# A nanobody against a DUF3144 domain-containing protein

Target, a DUF3144 domain-containing protein from the Telluria group: MSEQATQQQQNDDQKFFENIDAYIALANAHENSNKGAPQLVGASLLFAAARYNIFLVARAQGDLETYNGKKEEAKSYFMDQFSKMFDDNWNDYNQHFEQYRNQK

Starting nanobody, numbered sequentially along the chain: QVQLQESGGGLVQAGGSLRLSCAASGSTFVILAAGWYRQAPGKEREQVAGIVGLVDTNYADSVKGRFTISRDNDTVYLQMNSLKPEDTAVYYCAARVLRLGGSNSIYEYWGQGTQVTVSS

This is the structural model for those sequences.
Amino acid sequence: MSEQATQQQQNDDQKFFENIDAYIALANAHENSNKGAPQLVGASLLFAAARYNIFLVARAQGDLETYNGKKEEAKSYFMDQFSKMFDDNWNDYNQHFEQYRNQK
Amino acid sequence: QVQLQESGGGLVQAGGSLRLSCAASGSTFVILAAGWYRQAPGKEREQVAGIVGLVDTNYADSVKGRFTISRDNDTVYLQMNSLKPEDTAVYYCAARVLRLGGSNSIYEYWGQGTQVTVSS
């Protein structure tokens, strides 16, 4: 049985989903302004995600030696998380393919 | 459903070390944040360590420098060094988990707890 979250926790949970929507909205705006070049937008988004998450890892380390020692652990962590999210989104599109194919 | 299971508790002499593990299992999920909490008899439950993502950690002042929280995918650890009798408590793990495979919602899960007893 899960416990009911506090009001602060519920606010933080909502922000997580709002941030996802905001990133997707920005990507859609870039696709429109780039004359429908979604491959460029997709690649840029992938690079930005990697860059920002490495920034977070680096900011948490006290020096270069500890940062360099973190690489394998950090890579394994992020690849595992992305793999789970990829499969979930793939399955969602599979289940709703006709509904989603003409959405913008 | 996601279940959290603690292990690694037990009896140890003052000055010793223990390593607690919290294994998450169940449907497909992502752990967004986790923490270790403890409750001694007659006291309120207190958070001793927390982790957001992989690297964003925090600690209660009473354990700072002695305890280290970490994680390896779906397992969360607490390394407890230089243990004191005052650390005797039931230790619980808790996690904020993004459940996948449906409406994708965030839930908080708690383990059953593991006893840590530090003798002088």

All structures here are computed models of the target–binder complex, and all binding outcomes are predictions drawn from them, not measurements.

## CDR loops along the target's helices

The first mutant, p.Phe29Leu + p.Gly53Ser + p.Leu54Ile, sharply decreased predicted affinity relative to the starting baseline. Binder Leu54 in CDR2 had rested against target Glu73, Ala74 and Tyr77, while the Phe29 backbone hydrogen-bonded to target Lys84. The mutant could not be placed reliably, leaving the cause unresolved.

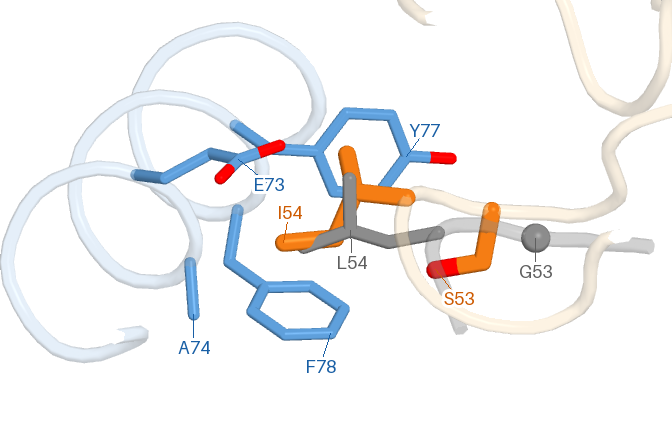
The p.Leu54Ile and p.Gly53Ser changes near target Glu73, Ala74 and Tyr77, with old side chains gray, new ones orange and target residues blue. These views use one predicted model apiece and draw its polar contacts as dashes; the description keeps to bonds found in a majority of the models.

In CDR3, p.Gly101Lys + p.Asn104Tyr + p.Ser105Asp was expected to reduce affinity. Binder Asn104 and the Gly101 backbone had both hydrogen-bonded to target Asp88. Those bonds may have been disturbed, but the model was too uncertain to tell.

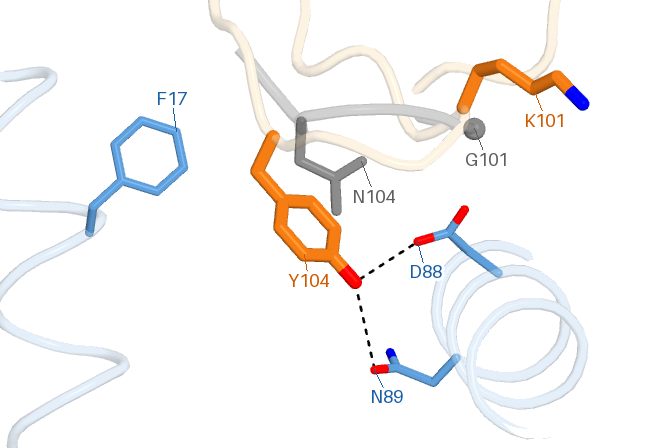
The p.Asn104Tyr and p.Gly101Lys changes near target Phe17, Asp88 and Asn89.

Predicted affinity increased with p.Asn104Arg, which became the baseline. The neutral hydrogen bond to target Asp88 became a salt bridge, and arginine also hydrogen-bonded to target Asn89. Its long, positively charged side chain probably suited this acidic surface.

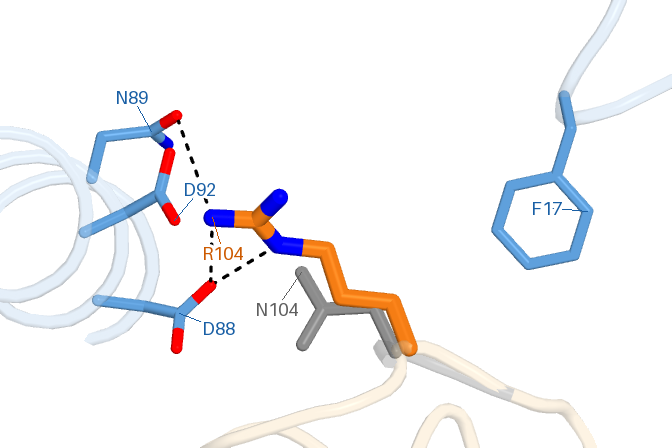
The p.Asn104Arg change near target Asp88, Asn89 and Asp92.

With p.Ile31Leu + p.Leu54Ala + p.Leu100Gln + p.Arg104Lys, predicted affinity fell steeply. Alanine shortened the side chain facing target Tyr77, glutamine put a polar group where leucine had lain along target Lys84 and Asp88, and lysine offered fewer hydrogen-bond donors than arginine. No dependable complex emerged to separate these possibilities.

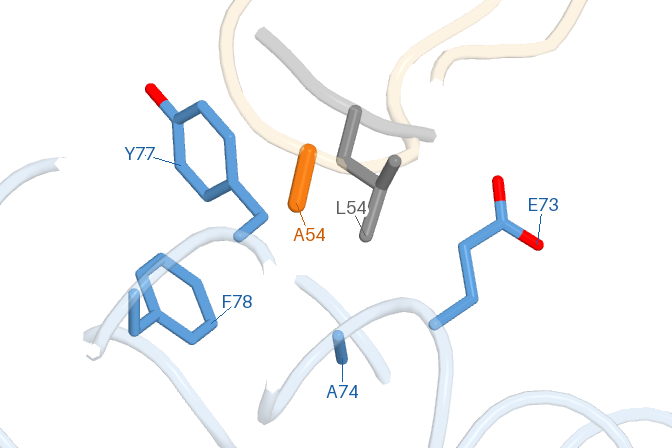
The p.Leu54Ala change near target Glu73, Ala74, Tyr77 and Phe78.

The mutant p.Val30Leu + p.Leu54Tyr + p.Leu98Phe + p.Ser103Gly was expected to enhance affinity, and all four changes were carried forward. Tyr54 kept leucine's partners, reached target Val57, Lys70 and Phe78, and hydrogen-bonded to target Glu73 and the Ala74 backbone. A ring with a polar tip plausibly fitted this mixed site, although its contribution was not isolated.

Binder Leu30 stayed against target Lys84 and Met85, Phe98 stayed against target Phe16 and Phe17, and position 103 remained free of lasting contacts. Binder Arg104 left target Asp88 and Asn89 to lie against Phe17 and form a salt bridge with Asp21.

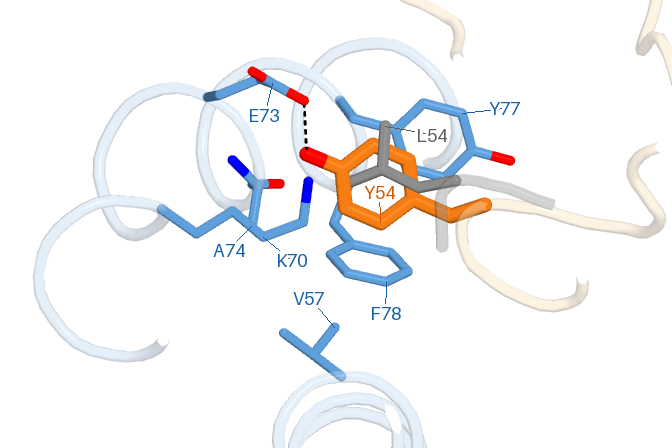
The p.Leu54Tyr change among target Val57, Lys70, Glu73, Ala74, Tyr77 and Phe78.

## The Phe16–Phe17 patch and more distant positions

A large decrease in predicted affinity followed p.Leu32Asp + p.Phe98Leu + p.Arg104Lys + p.Ser105Gly. Binder Leu32, Phe98 and Arg104 had together covered target Phe16 and Phe17. A carboxylate beside those nonpolar rings could be costly, but no reliable binding geometry supported that inference.

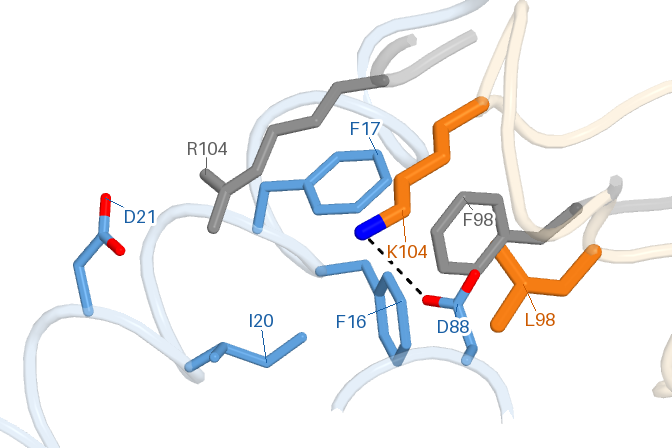
The p.Arg104Lys and p.Phe98Leu changes near target Phe16, Phe17 and Asp21.

On its own, p.Asp56Ser was expected to reduce affinity. Neither side chain at this CDR2 position made lasting contact with the target, so the contacts did not explain the result.

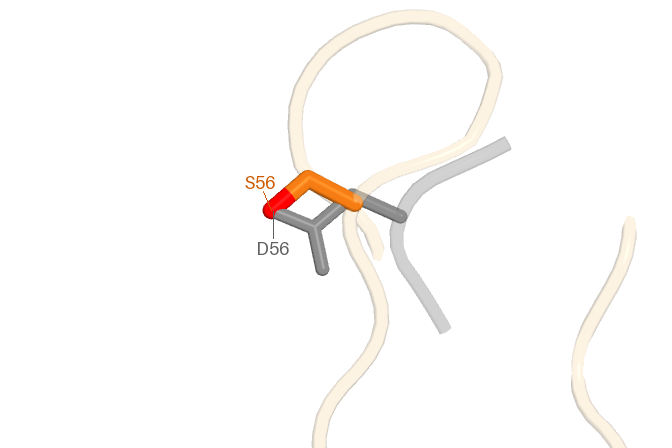
The p.Asp56Ser change, with no target residue close enough to draw.

Predicted affinity decreased with p.Phe29Leu + p.Leu30Tyr + p.Gly101Leu. The backbone hydrogen bonds from binder positions 29 and 101 to target Lys84 and Asp88 disappeared. Tyr30 touched target Gln81 and Met85 but gave up Lys84, as did binder Leu100. Loosening around Lys84 and Asp88 may have been responsible.

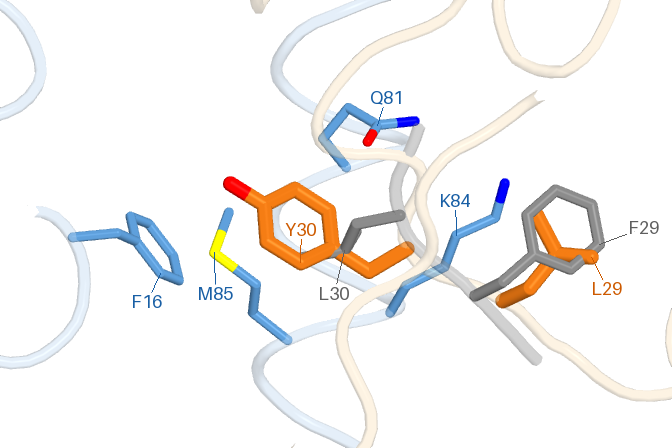
The p.Leu30Tyr and p.Phe29Leu changes near target Gln81, Lys84 and Met85.

The combination p.Leu30Ile + p.Tyr54Phe + p.Arg96Phe + p.Gly101Ile was expected to reduce affinity greatly. It removed the Tyr54 hydroxyl and the charge that had paired binder Arg96 with target Asp13. Either loss might have mattered, but the mutant's placement was uncertain.

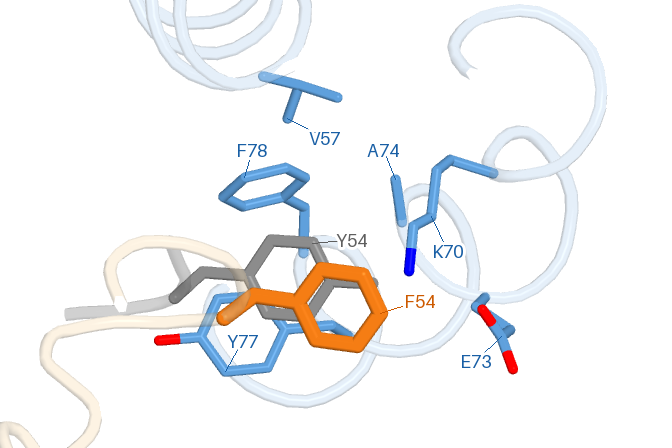
The p.Tyr54Phe change near target Glu73, Ala74, Tyr77 and Phe78.

## The target's N-terminus and the Tyr77 site

For p.Thr28Asn + p.Ala34Val + p.Glu108Ser, predicted affinity increased, making this mutant the baseline. Glu108 had only grazed target Gln9, whereas Ser108 formed a hydrogen bond with target Glu3 through their backbones. Removing a negative charge near that acidic segment may have helped.

Asn28 lost threonine's contact with target Lys84, and position 34 stayed out of the interface. Elsewhere, binder Leu30 gained target Gln81 and binder Asn73 hydrogen-bonded to target Ser76. These gains came despite the loss of the Phe29 backbone bond and a close approach of like charges, binder Asp72 and target Glu73.

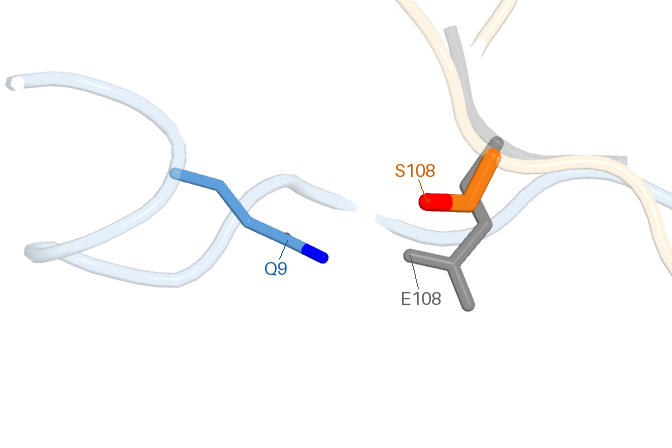
The p.Glu108Ser change near target Gln9.

Next, p.Tyr54Ile + p.Ser105Thr + p.Ser108Thr decreased predicted affinity. Ile54 retained only target Tyr77, with neither of tyrosine's hydrogen bonds, and Thr108 lost the backbone bond to target Glu3. Position 105 still only brushed target Phe17, making the other two changes likelier causes.

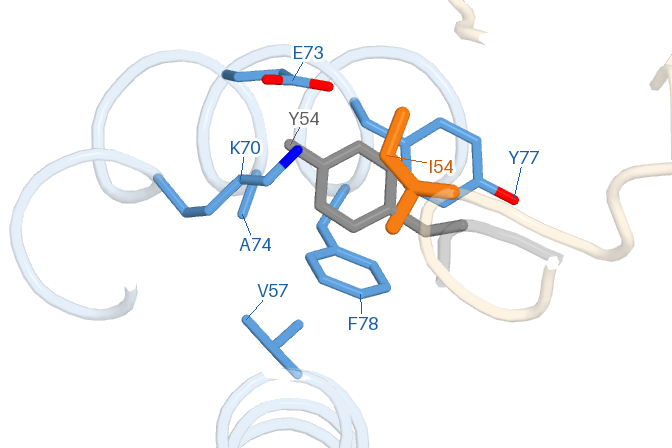
The p.Tyr54Ile change near target Val57, Glu73, Tyr77 and Phe78.

Predicted affinity dropped sharply with p.Ile106Thr + p.Tyr107Arg + p.Ser108Arg + p.Tyr109Ile. Thr106 added a hydrogen bond to target Asp13, and Arg108 lay against target Gln9. However, the backbone bond to target Glu3 vanished, positions 107 and 109 left target Ser2, and binder Phe98 lost target Phe16. The new contacts apparently could not compensate.

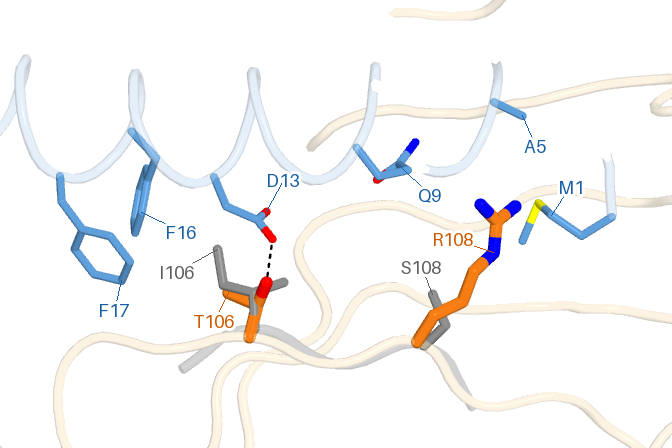
The p.Ile106Thr and p.Ser108Arg changes near target Gln9, Asp13 and Phe17.

## CDR2 and its partners in the other loops

A major reduction in affinity was expected from p.Leu30Tyr + p.Tyr54His + p.Val55Ala + p.Arg104His. Binder Val55 had contacted target Leu56, Val57 and Ala60, which alanine would cover less fully. Histidine is shorter than tyrosine and, unlike arginine, mostly uncharged. The model was too unsure to show which mattered.

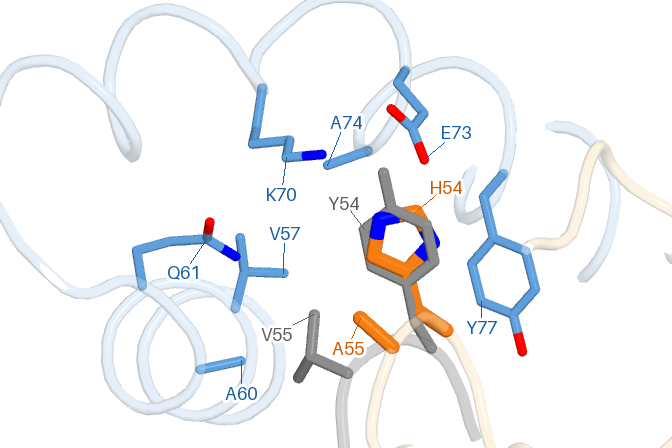
The p.Tyr54His and p.Val55Ala changes near target Val57, Ala60, Glu73 and Tyr77.

The mutant p.Val55His + p.Arg96Leu + p.Gly101His greatly decreased predicted affinity. It put a polar ring at the nonpolar site around target Val57 and removed the charge facing target Asp13. Without a trustworthy complex, these remained only possible explanations.

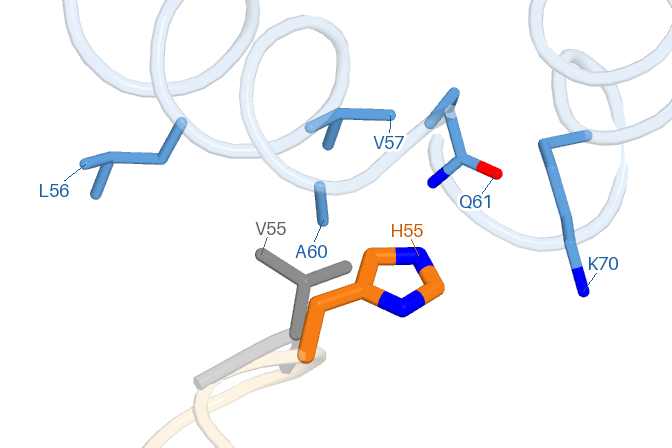
The p.Val55His change near target Leu56, Val57 and Ala60.

Under p.Tyr54Val + p.Val55Ala + p.Leu100Ile + p.Tyr107Asp, predicted affinity decreased substantially. Val54 kept target Ala74, Tyr77 and Phe78 but made no hydrogen bonds, and Ala55 only skimmed the surface. Ile100 preserved leucine's contacts, while Asp107 lost a faint one with target Ser2. Shrinking both CDR2 side chains probably left their site underfilled.

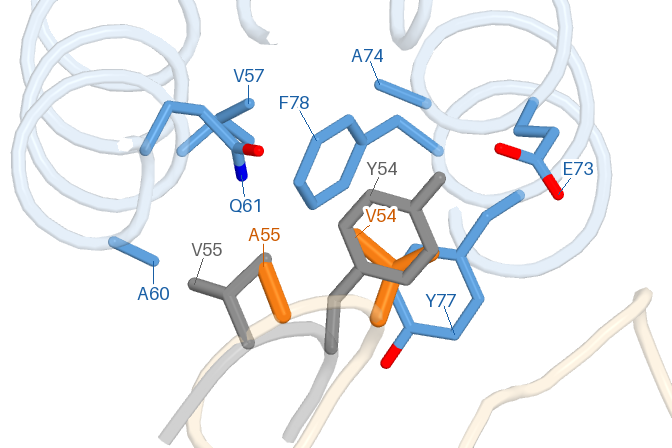
The p.Tyr54Val and p.Val55Ala changes near target Val57, Ala60, Tyr77 and Phe78.

The single CDR1 change p.Leu32Tyr was expected to reduce affinity strongly. Tyrosine traded leucine's contact with target Phe16 for a hydrogen bond to target Asp13. Binder Leu30 also lost target Lys84, and Tyr54 lost target Lys70. Nonpolar fit seemed to be worth more here than an added hydrogen bond.

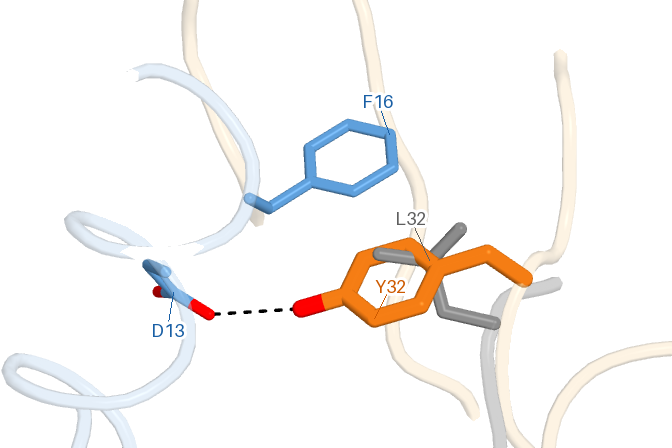
The p.Leu32Tyr change near target Asp13 and Phe16.

With p.Val55Tyr, predicted affinity decreased. The ring retained target Leu56 and Val57 but not Ala60, and neighboring binder Tyr54 lost target Val57 and Phe78. Extra bulk may have displaced that neighbor.

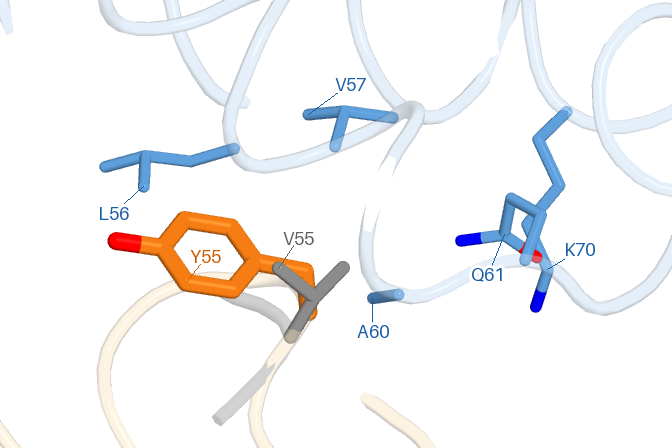
The p.Val55Tyr change near target Leu56, Val57 and Ala60.

Combining p.Tyr54Met + p.Val55Leu + p.Arg104Gly produced a steep decrease in predicted affinity. Methionine lacked tyrosine's ring and hydroxyl, and glycine had no side chain to reach target Phe17 or Asp21. No convincing arrangement was found, so the cause stayed open.

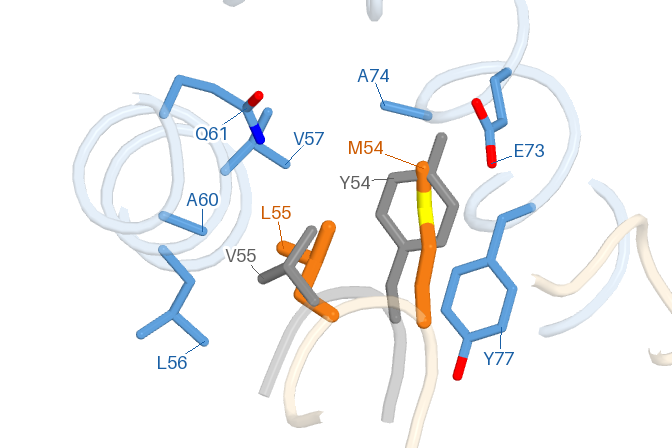
The p.Tyr54Met and p.Val55Leu changes near target Val57, Ala60, Glu73 and Tyr77.

The mutant p.Tyr54Phe + p.Val55Pro + p.Ser105Thr was expected to reduce affinity severely. Phe54 kept most of tyrosine's partners but lost target Lys70 and both hydrogen bonds. Pro55 lost target Leu56, Thr105 remained peripheral, and binder Asn73 no longer bonded to target Ser76 or the Tyr77 backbone. The missing hydroxyl and proline's backbone constraint could both have contributed.

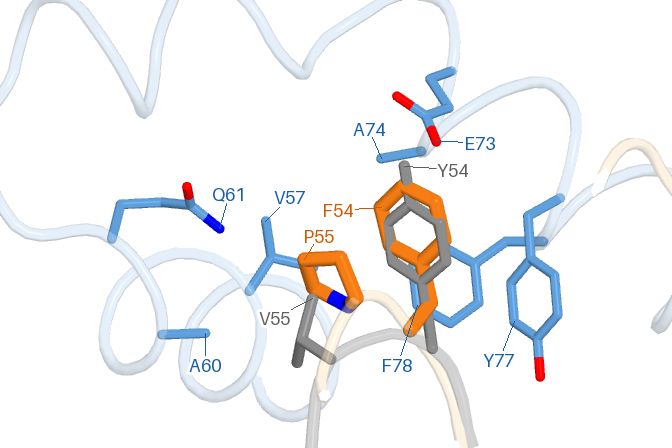
The p.Tyr54Phe and p.Val55Pro changes near target Val57, Ala60, Glu73 and Tyr77.

## The whole interface

The best design carried p.Thr28Asn + p.Val30Leu + p.Ala34Val + p.Leu54Tyr + p.Leu98Phe + p.Ser103Gly + p.Asn104Arg + p.Glu108Ser. Its predicted affinity was far above that of the starting nanobody, and its interface was modeled with confidence.

Final nanobody: QVQLQESGGGLVQAGGSLRLSCAASGSNFLILAVGWYRQAPGKEREQVAGIVGYVDTNYADSVKGRFTISRDNDTVYLQMNSLKPEDTAVYYCAARVFRLGGGRSIYSYWGQGTQVTVSS

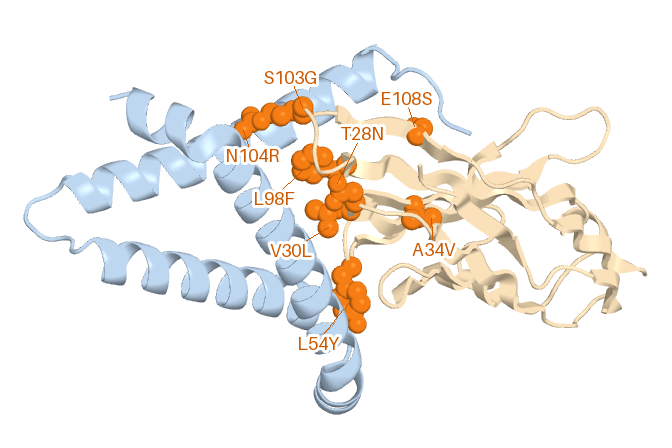
The whole final complex, with the target pale blue, the binder pale orange and side chains that differ from the start as orange spheres.

The predictions favored tyrosine at binder position 54, with its ring near target Tyr77 and Phe78 and hydrogen bonds to target Glu73 and Ala74, although this position was never changed alone. Beside it, compact Val55 suited target Leu56, Val57 and Ala60. Binder Leu32, Phe98 and Ile106 supplied nonpolar cover for target Phe16 and Phe17, while Leu30 and Leu100 lay along the target helix from Gln81 to Asp88.

The target's acidic residues were matched by binder Arg96 at Asp13, Arg104 at Asp21, the Gly101 backbone at Asp88 and the Ser108 backbone at Glu3. The binder's framework contributed too, including a salt bridge from Asp74 to target Lys84.

Single changes argued against tyrosine at binder positions 32 and 55 and against serine at 56. Combined changes argued more tentatively against replacing Tyr54, either interface arginine or Gly101. Overall, the predictions favored snug nonpolar contacts and positive charges facing the target's aspartates, with hydrogen bonds added where they left that fit intact.